Designing a nanobody against a winged helix domain

The target is a winged helix domain-containing protein from Paracoccaceae.

Target sequence: MGKPQTWDRVIWTQISTDGTIGKFTTTAGETWALRALIAAGNEGLRPTDGAEGRFALLVEKLRALGVQIDSTSQAAGANVRTGFRLMGTVERFR

Starting nanobody, numbered sequentially along the chain: QVQLQESGGGLVQAGGSLRLSCAASGRTFSSRAMGWFRQAPGKEREFVATISPRGIAEYYTDSVKGRFTISRDNAKNTVYLQMNSLKPDDTAVYYCAALSRLNTVSTKEEEYAYWGQGTQVTVSS

In silico complex, binder last:
């Protein structure tokens, strides 16, 4: 069997909050998570039950590429729900 | 446990090009982000560029974007900085550095634990 196909990968640019300029490549899962964060905008998103672990894993993979993602906590009684918000500016390179 | 040695610095005219190399020791090179930093006389050291362990993410300070290119050859344990369209403001001692944590990338100087001795780049007008 061959190697993974390169058409599954997407190239992005990031202008970080400190003005640094990056280029990075995402896998299909990372792309899905990044698009969700872009769509959520400044409000960010808080994954619902059943998706929290998978989404958090993809966020960590994006952070390992240098993508700036803040975590937020919101207490709801005894529970704490983690939200994620994309910082800086991220755009598809092509 | 990681030793870094820069080379390739020198004197060059404005508009010229120069390529810096950094040879690294150690078995973890392919798992470490590598960066270039620079320090001009009388100024604080500043971030220039970094590249992720597998080379799939690159970050640059805005003043060098489009002129400088960071790259790596993991088979040779070497990282490079290709510097084109050099300006007098690029004059500095350039340092190669390796990130403390494995399998990630950072532009923050304080997250780099291993440093070379530096190589002088002087750009004349």
């Amino acid at each position: 069997m061959g190697k993974p196909q390169t058409w599954d990968r997407v190239i992005w640019t990031q202008i970080s909050t400190d003005g640094t300029i990056g280029k990075f490549t995402t896998t299909a899962g990372e792309t899905w998570a990044l698009r969700a964060l872009i769509a959520a905008g400044n409000e960010g998103l808080r994954p619902t039950d059943g998706a929290e672990g998978r989404f958090a894993l993809l966020v960590e993979k994006l952070r390992a590429l240098g993508v700036q993602i803040d975590s937020t906590s919101q207490a709801a009684g005894a529970n704490v729900r983690t939200g994620f918000r994309l910082m800086g500016t991220v755009e598809r390179f092509r | 446990q990681v030793q870094l040695q820069e080379s390739g610095g020198g004197l060059v005219q404005a508009g010229g090009s120069l390529r810096l190399s950094c040879a690294a020791s150690g078995r973890t090179f392919s798992s470490r982000a590598m960066g270039w930093f620079r320090q001009a006389p009388g100024k604080e050291r500043e971030f220039v560029a970094t590249i992720s362990p597998r080379g799939i993410a690159e970050y640059y300070t805005d003043s060098v974007k489009g002129r400088f290119t960071i790259s790596r050859d993991n088979a040779k344990n070497t990282v490079y900085l290709q510097m084109n369209s050099l300006k007098p403001d690029d004059t500095a001692v350039y340092y190669c550095a390796a990130l403390s944590r494995l399998n990630t990338v950072s532009t923050k100087e304080e997250e780099y634990a291993y440093w070379g001795q530096g190589t002088q780049v002087t750009v004349s007008s």

All structures and binding changes here come from computation, and none is confirmed by measurement.

Problem: With the starting nanobody as the reference, what does Ile56Val + Thr104Ile + Val105Leu do?

Solution: Computed binding goes down sharply. In the reference, Ile56 in CDR2 makes a backbone hydrogen bond with target Thr25 and touches target Leu65. In CDR3, Thr104 and Val105 rest on the target's helical Ala64 and Leu65, respectively. The variant has no reliable modelled placement, and no single mutation can be blamed.

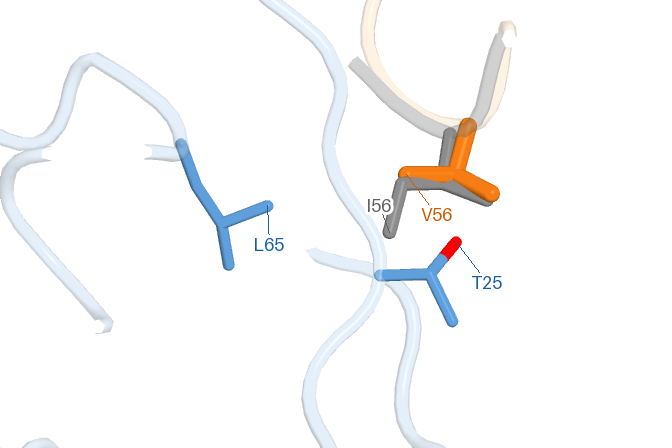
Ile56Val overlaid on the reference near Thr25 and Leu65, with the old side chain gray, the new one orange and target residues blue. In every panel, a dashed line is a polar contact in that particular model; the discussion ignores those that don't recur across predictions.

Problem: How does Ala57Ser + Val105Ile + Thr107Ile fare?

Solution: It is computed to be strongly unfavorable. In the reference, CDR2's Ala57 lies against target Phe24 and Leu65, Val105 shares that leucine, and CDR3's Thr107 grazes target Asp18 and Thr20. Serine's hydroxyl may suit the hydrophobic patch poorly, but the variant's position is too uncertain to tell.

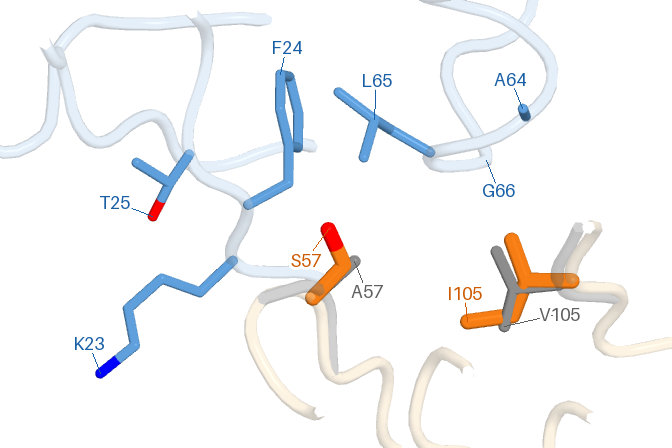
Ala57Ser and Val105Ile overlaid on the reference near target Phe24, Ala64 and Leu65.

Problem: What happens when Glu58Asp shortens an acidic side chain in CDR2?

Solution: Computed binding goes up. Residue 58 keeps its backbone hydrogen bond with target Lys23 and adds a salt bridge to it, perhaps because the shorter side chain positions the charge better. Elsewhere, binder Thr107 settles against target Thr20, while binder Tyr59 loses its hydrogen bond to the target's Gly66 backbone. This variant becomes the reference.

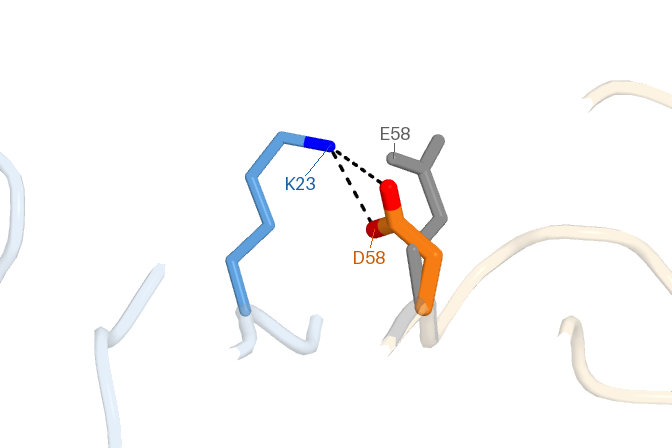
Glu58Asp beside target Lys23.

Problem: What is the effect of Ala57Leu + Tyr59His + Thr104Ile?

Solution: The combination is predicted to be very harmful. The reference's Tyr59, in CDR2, contacts target Gln14, Gly22, Leu65 and Gly66 and hydrogen bonds to the Leu65 backbone. Histidine has less reach, while the other mutations add bulk near target Phe24 and Ala64. Any of these could explain why no clear complex emerges.

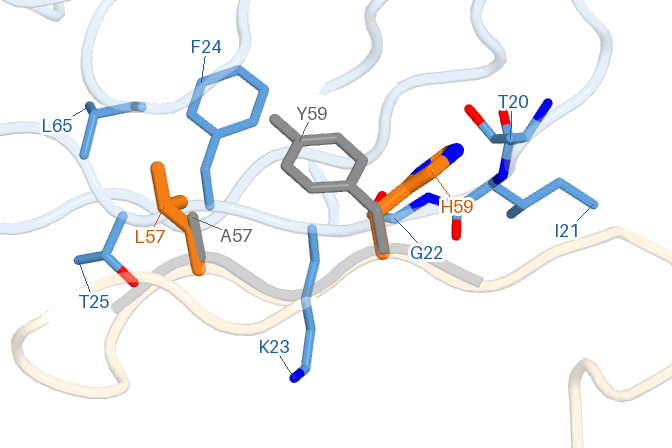
Tyr59His and Ala57Leu overlaid on the reference near target Gly22, Phe24 and Leu65.

Problem: What does Val105Ile do by itself?

Solution: Computed binding falls steeply, and the nanobody cannot be placed reliably. Valine touches target Leu65, and isoleucine is similarly hydrophobic and only one carbon larger. The contacts do not explain so large an effect.

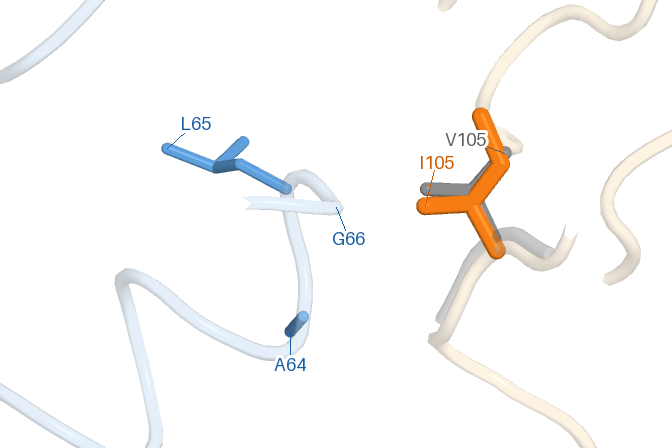
Val105Ile overlaid on the reference near target Ala64, Leu65 and Gly66.

Problem: How does the interface respond to Ala57Thr?

Solution: The mutation is computed to be highly unfavorable, leaving the binding arrangement unresolved. Alanine's methyl group fits against target Phe24 and Leu65. Since the serine and leucine variants also fare badly, albeit with other mutations present, this site probably prefers a small, nonpolar side chain.

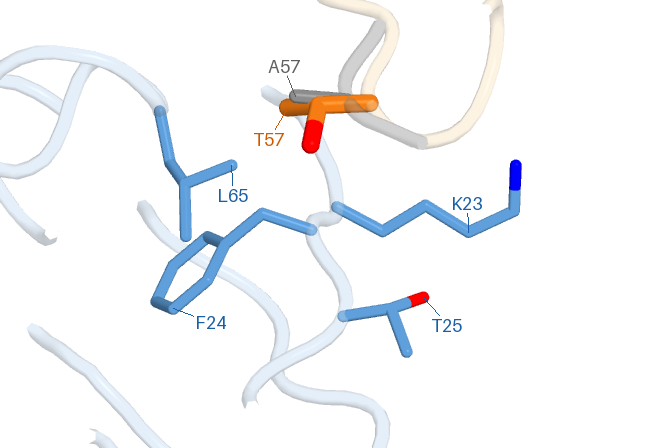
Ala57Thr overlaid on the reference near target Phe24 and Leu65.

Problem: What comes of enlarging an aromatic side chain with Tyr59Trp?

Solution: Computed binding drops a long way, with no dependable docking. Tyrosine lies across target Gly22, Leu65 and Gly66, where a strand meets the end of a helix. Tryptophan is wider and carries its hydrogen-bond donor elsewhere, so it may be unable to reproduce both the fit and the bond to the Leu65 backbone.

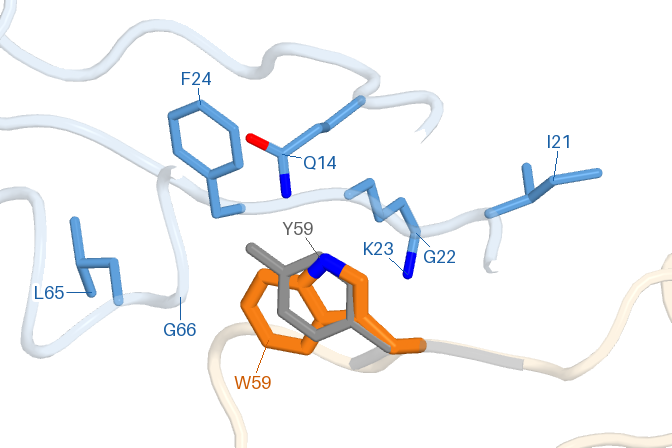
Tyr59Trp overlaid on the reference near target Gly22, Leu65 and Gly66.

Problem: And Tyr59Arg, which offers length and a positive charge?

Solution: It is predicted to be severely harmful, and the complex is ill defined. Arginine can donate hydrogen bonds to backbone oxygens, but its flexible chain may be a poor substitute for a rigid ring lying against the target's glycines.

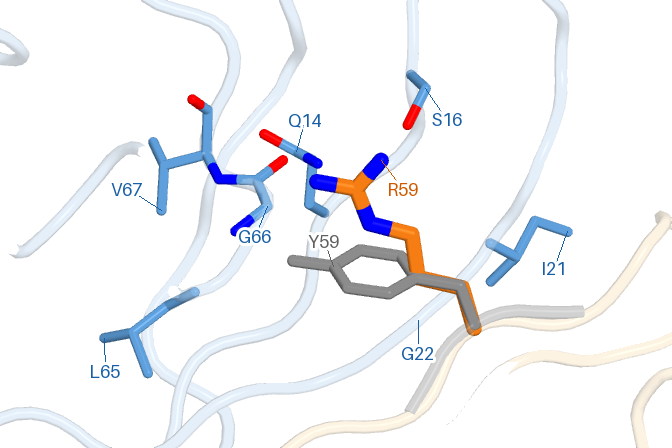
Tyr59Arg overlaid on the reference near target Gln14, Gly22 and Gly66.

Problem: How does the small, polar replacement Tyr59Asn compare?

Solution: It is computed to be very unfavorable, again without a trustworthy placement. Asparagine is probably too short to cover target Gly22 and reach the Leu65 backbone. Together, these substitutions suggest that the site needs tyrosine's particular pairing of ring and hydroxyl.

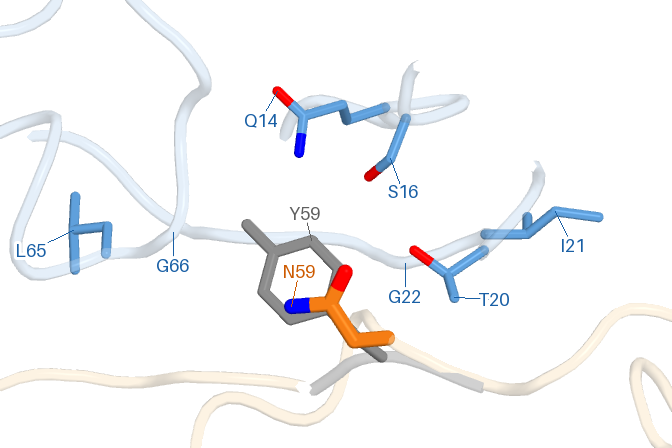
Tyr59Asn overlaid on the reference near target Gly22, Leu65 and Gly66.

Problem: What follows when Ile56Asn makes a CDR2 side chain polar?

Solution: The mutation is predicted to be helpful and joins the reference. The backbone hydrogen bond with target Thr25 survives, while the contact with target Leu65 disappears. That hydrophobic contact seems dispensable, though no new interaction explains the gain.

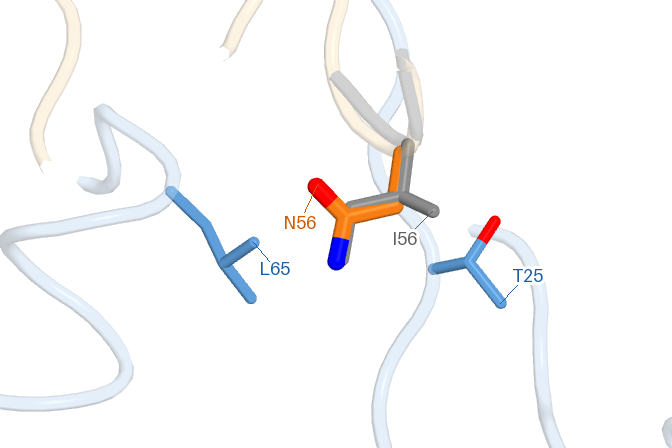
Ile56Asn beside target Thr25 and Leu65.

Problem: What does Val105Ile do now that Asn56 is present?

Solution: This time it is predicted to be harmless, with computed binding about level. Isoleucine rests on target Leu65 just as valine does. Its earlier cost may depend on Ile56, which touches the same leucine, or may reflect uncertainty in the prediction. The reference keeps valine.

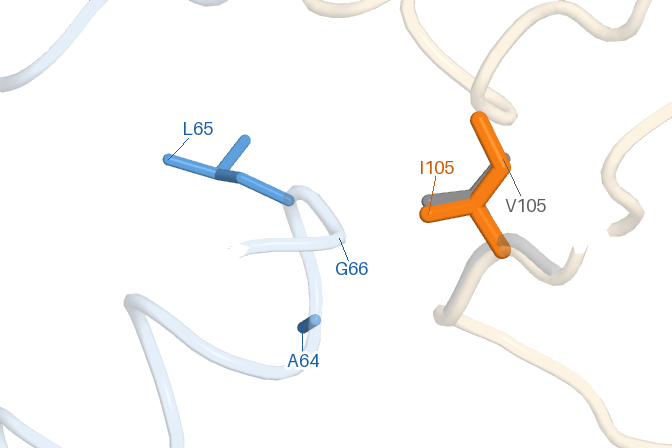
Val105Ile beside target Ala64, Leu65 and Gly66.

Problem: What is the result of Arg54Tyr + Gly55Pro + Asn56Gln, all in CDR2?

Solution: Computed binding goes far down, and no convincing complex forms in the model. Neither Arg54 nor Gly55 holds a consistent contact in the reference, but Asn56 bonds to the target's Thr25 backbone. Replacing flexible glycine with proline could distort that stretch, although the mutations cannot be separated.

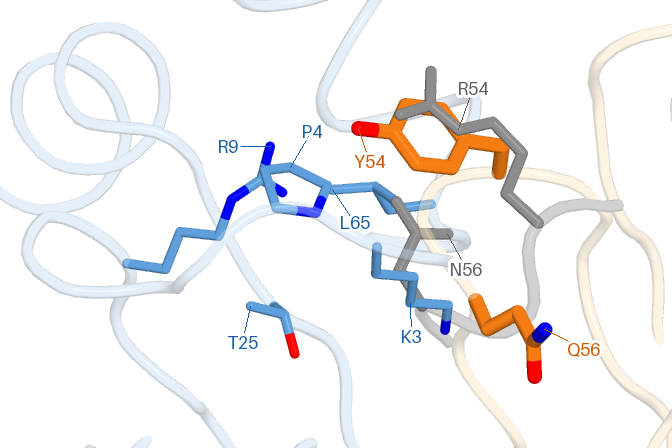
Asn56Gln and Arg54Tyr overlaid on the reference near target Lys3, Arg9 and Thr25.

Problem: How does Asn56Leu + Asn103Met + Thr104Ala turn out?

Solution: It is computed to be strongly unfavorable. The nanobody shifts, residue 56 loses its bond with target Thr25, and framework Asp62 leaves target Ile21. CDR3 residues 103 and 104, formerly by target Ala64, now only brush target Ile15 and Thr89, respectively. These faint contacts appear to be poor compensation.

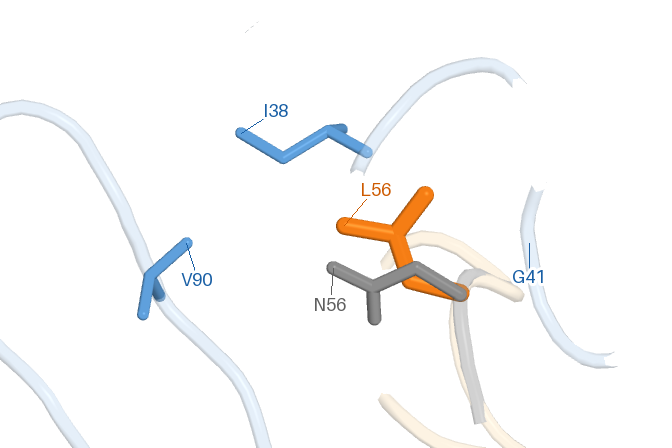
Asn56Leu near target Ile38, Gly41 and Val90, with the reference laid onto the variant's pose.

Problem: What about Asn56Gly + Thr104Ile + Val105Ala?

Solution: The set is predicted to be very harmful, and the nanobody's position becomes uncertain. Glycine may loosen the backbone that pairs with target Thr25, alanine offers target Leu65 less surface, and isoleucine adds bulk by target Ala64. Every variant containing Thr104Ile fares badly, but none tests it alone.

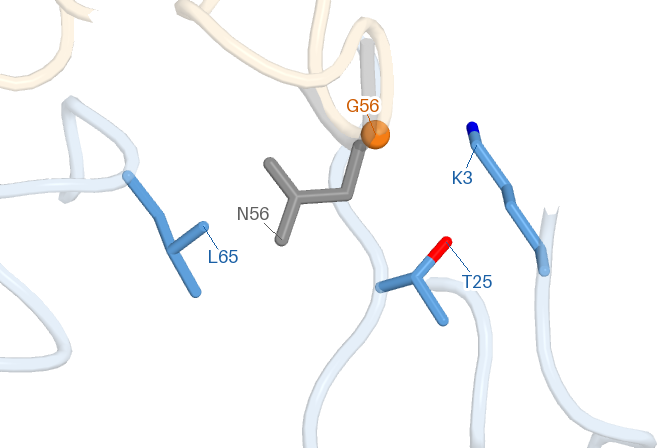
Asn56Gly overlaid on the reference near target Lys3, Thr25 and Leu65.

Problem: What happens when Asn103Asp puts a negative charge in CDR3?

Solution: Computed binding goes down substantially. Both side chains merely skim target Ala64, yet framework Asp62 loses its contact with target Ile21. The charge might alter the loop's conformation, but the local contacts offer no explanation.

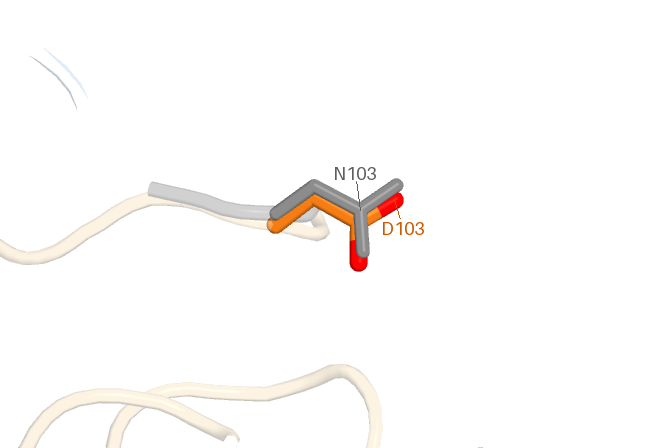
Asn103Asp, with no target residue close enough to be drawn.

Problem: What does Met34Ile + Asp58Met + Val105Ile do?

Solution: It is computed to be favorable, and all three mutations enter the reference. Residue 34 in CDR1 has no regular target contact before or after. Met58 keeps the backbone bond with target Lys23, so an acid is apparently optional here, and Ile105 stays against target Leu65. CDR3's Lys108 gains a salt bridge with target Asp18, while Tyr59 leaves target Gln14. The bridge may contribute, but no single mutation can take the credit.

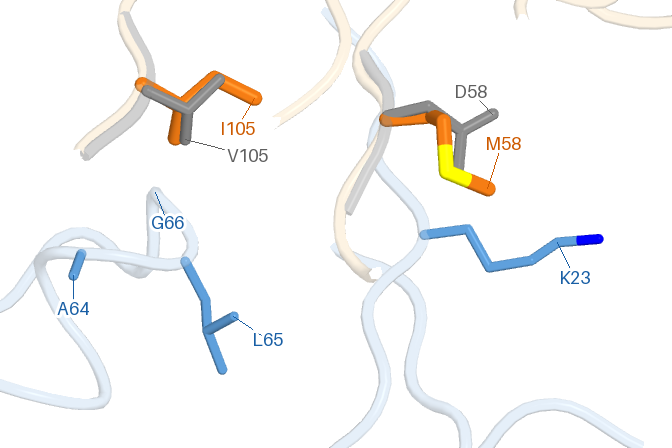
Asp58Met and Val105Ile beside target Lys23, Ala64, Leu65 and Gly66.

Problem: What is the effect of removing a CDR3 charge with Lys108Asn?

Solution: It is predicted to be highly harmful. The short, neutral asparagine cannot keep the salt bridge with Asp18 in the target's loop. The nanobody shifts and its Tyr59 no longer rests on target Leu65, suggesting that the charge pair helps anchor the whole interface.

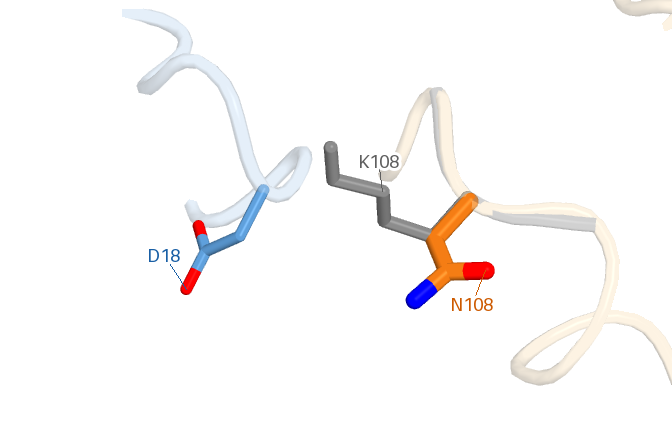
Lys108Asn near target Asp18, with the reference laid onto the variant's pose.

Problem: How does Ile105Arg fare?

Solution: Computed binding drops sharply. Arginine meets target Gly66 instead of Leu65. Binder Tyr59 gains a hydrogen bond to target Gln14 and a contact with target Thr20, but framework Phe47 and CDR3's Thr107 both leave Thr20, and Thr107 loses the hydrogen bond it makes to target Asp18 in the reference. A long, charged side chain seems to disrupt this hydrophobic site and its neighbors.

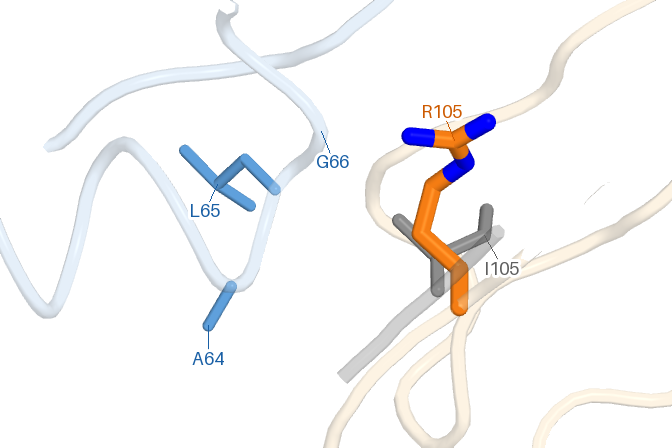
Ile105Arg beside target Ala64, Leu65 and Gly66.

Problem: What comes of Asn56His + Tyr59Leu + Thr107Ile?

Solution: It is computed to be very unfavorable, with no well-defined placement. Residue 56 normally pairs with target Thr25. Leucine lacks the hydroxyl Tyr59 offers the target's Leu65 and Gly66 backbone, and isoleucine lacks the one Thr107 offers target Asp18. Either loss could matter.

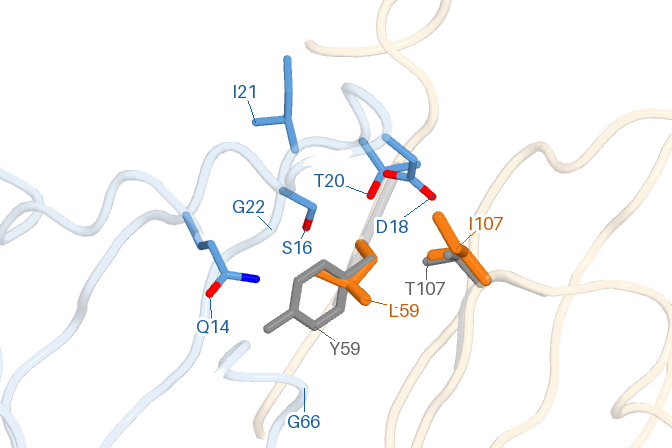
Tyr59Leu and Thr107Ile overlaid on the reference near target Asp18, Thr20, Gly22 and Gly66.

The best design carries Met34Ile + Ile56Asn + Glu58Met + Val105Ile. Its predicted binding is far better than the starting nanobody's, and its interface is modelled with confidence.

Final sequence: QVQLQESGGGLVQAGGSLRLSCAASGRTFSSRAIGWFRQAPGKEREFVATISPRGNAMYYTDSVKGRFTISRDNAKNTVYLQMNSLKPDDTAVYYCAALSRLNTISTKEEEYAYWGQGTQVTVSS

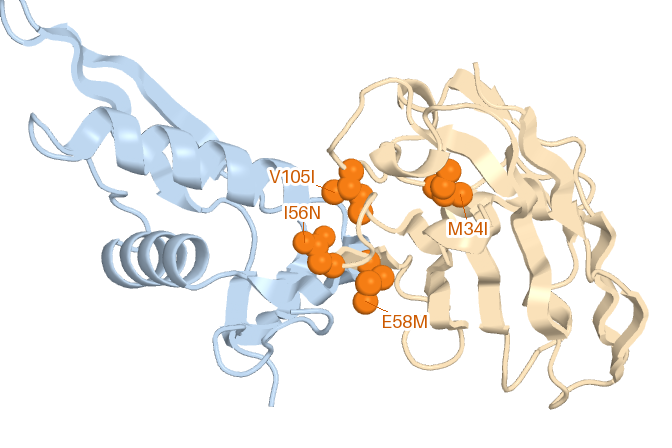
The final complex, with the target pale blue, the binder pale orange and side chains that differ from the start as orange spheres.

The predictions favor a binder that pairs along the target's strand, with backbone hydrogen bonds from binder residues 56, 58 and 60 to target Thr25, Lys23 and Ile21. Asparagine suits position 56, while 58 accepts aspartate or, alongside other mutations, methionine. Framework Phe47 and Lys65 support this pairing against target Thr20 and Ile21.

Around target Leu65, they favor a small alanine at binder position 57, tyrosine at 59, and valine or, with Asn56 present, isoleucine at 105. Target Asp18 is best met by the binder's Thr107 hydroxyl and Lys108 charge. They weigh against enlarging Ala57, replacing Tyr59, putting aspartate at 103 or arginine at 105, and giving up the lysine at 108.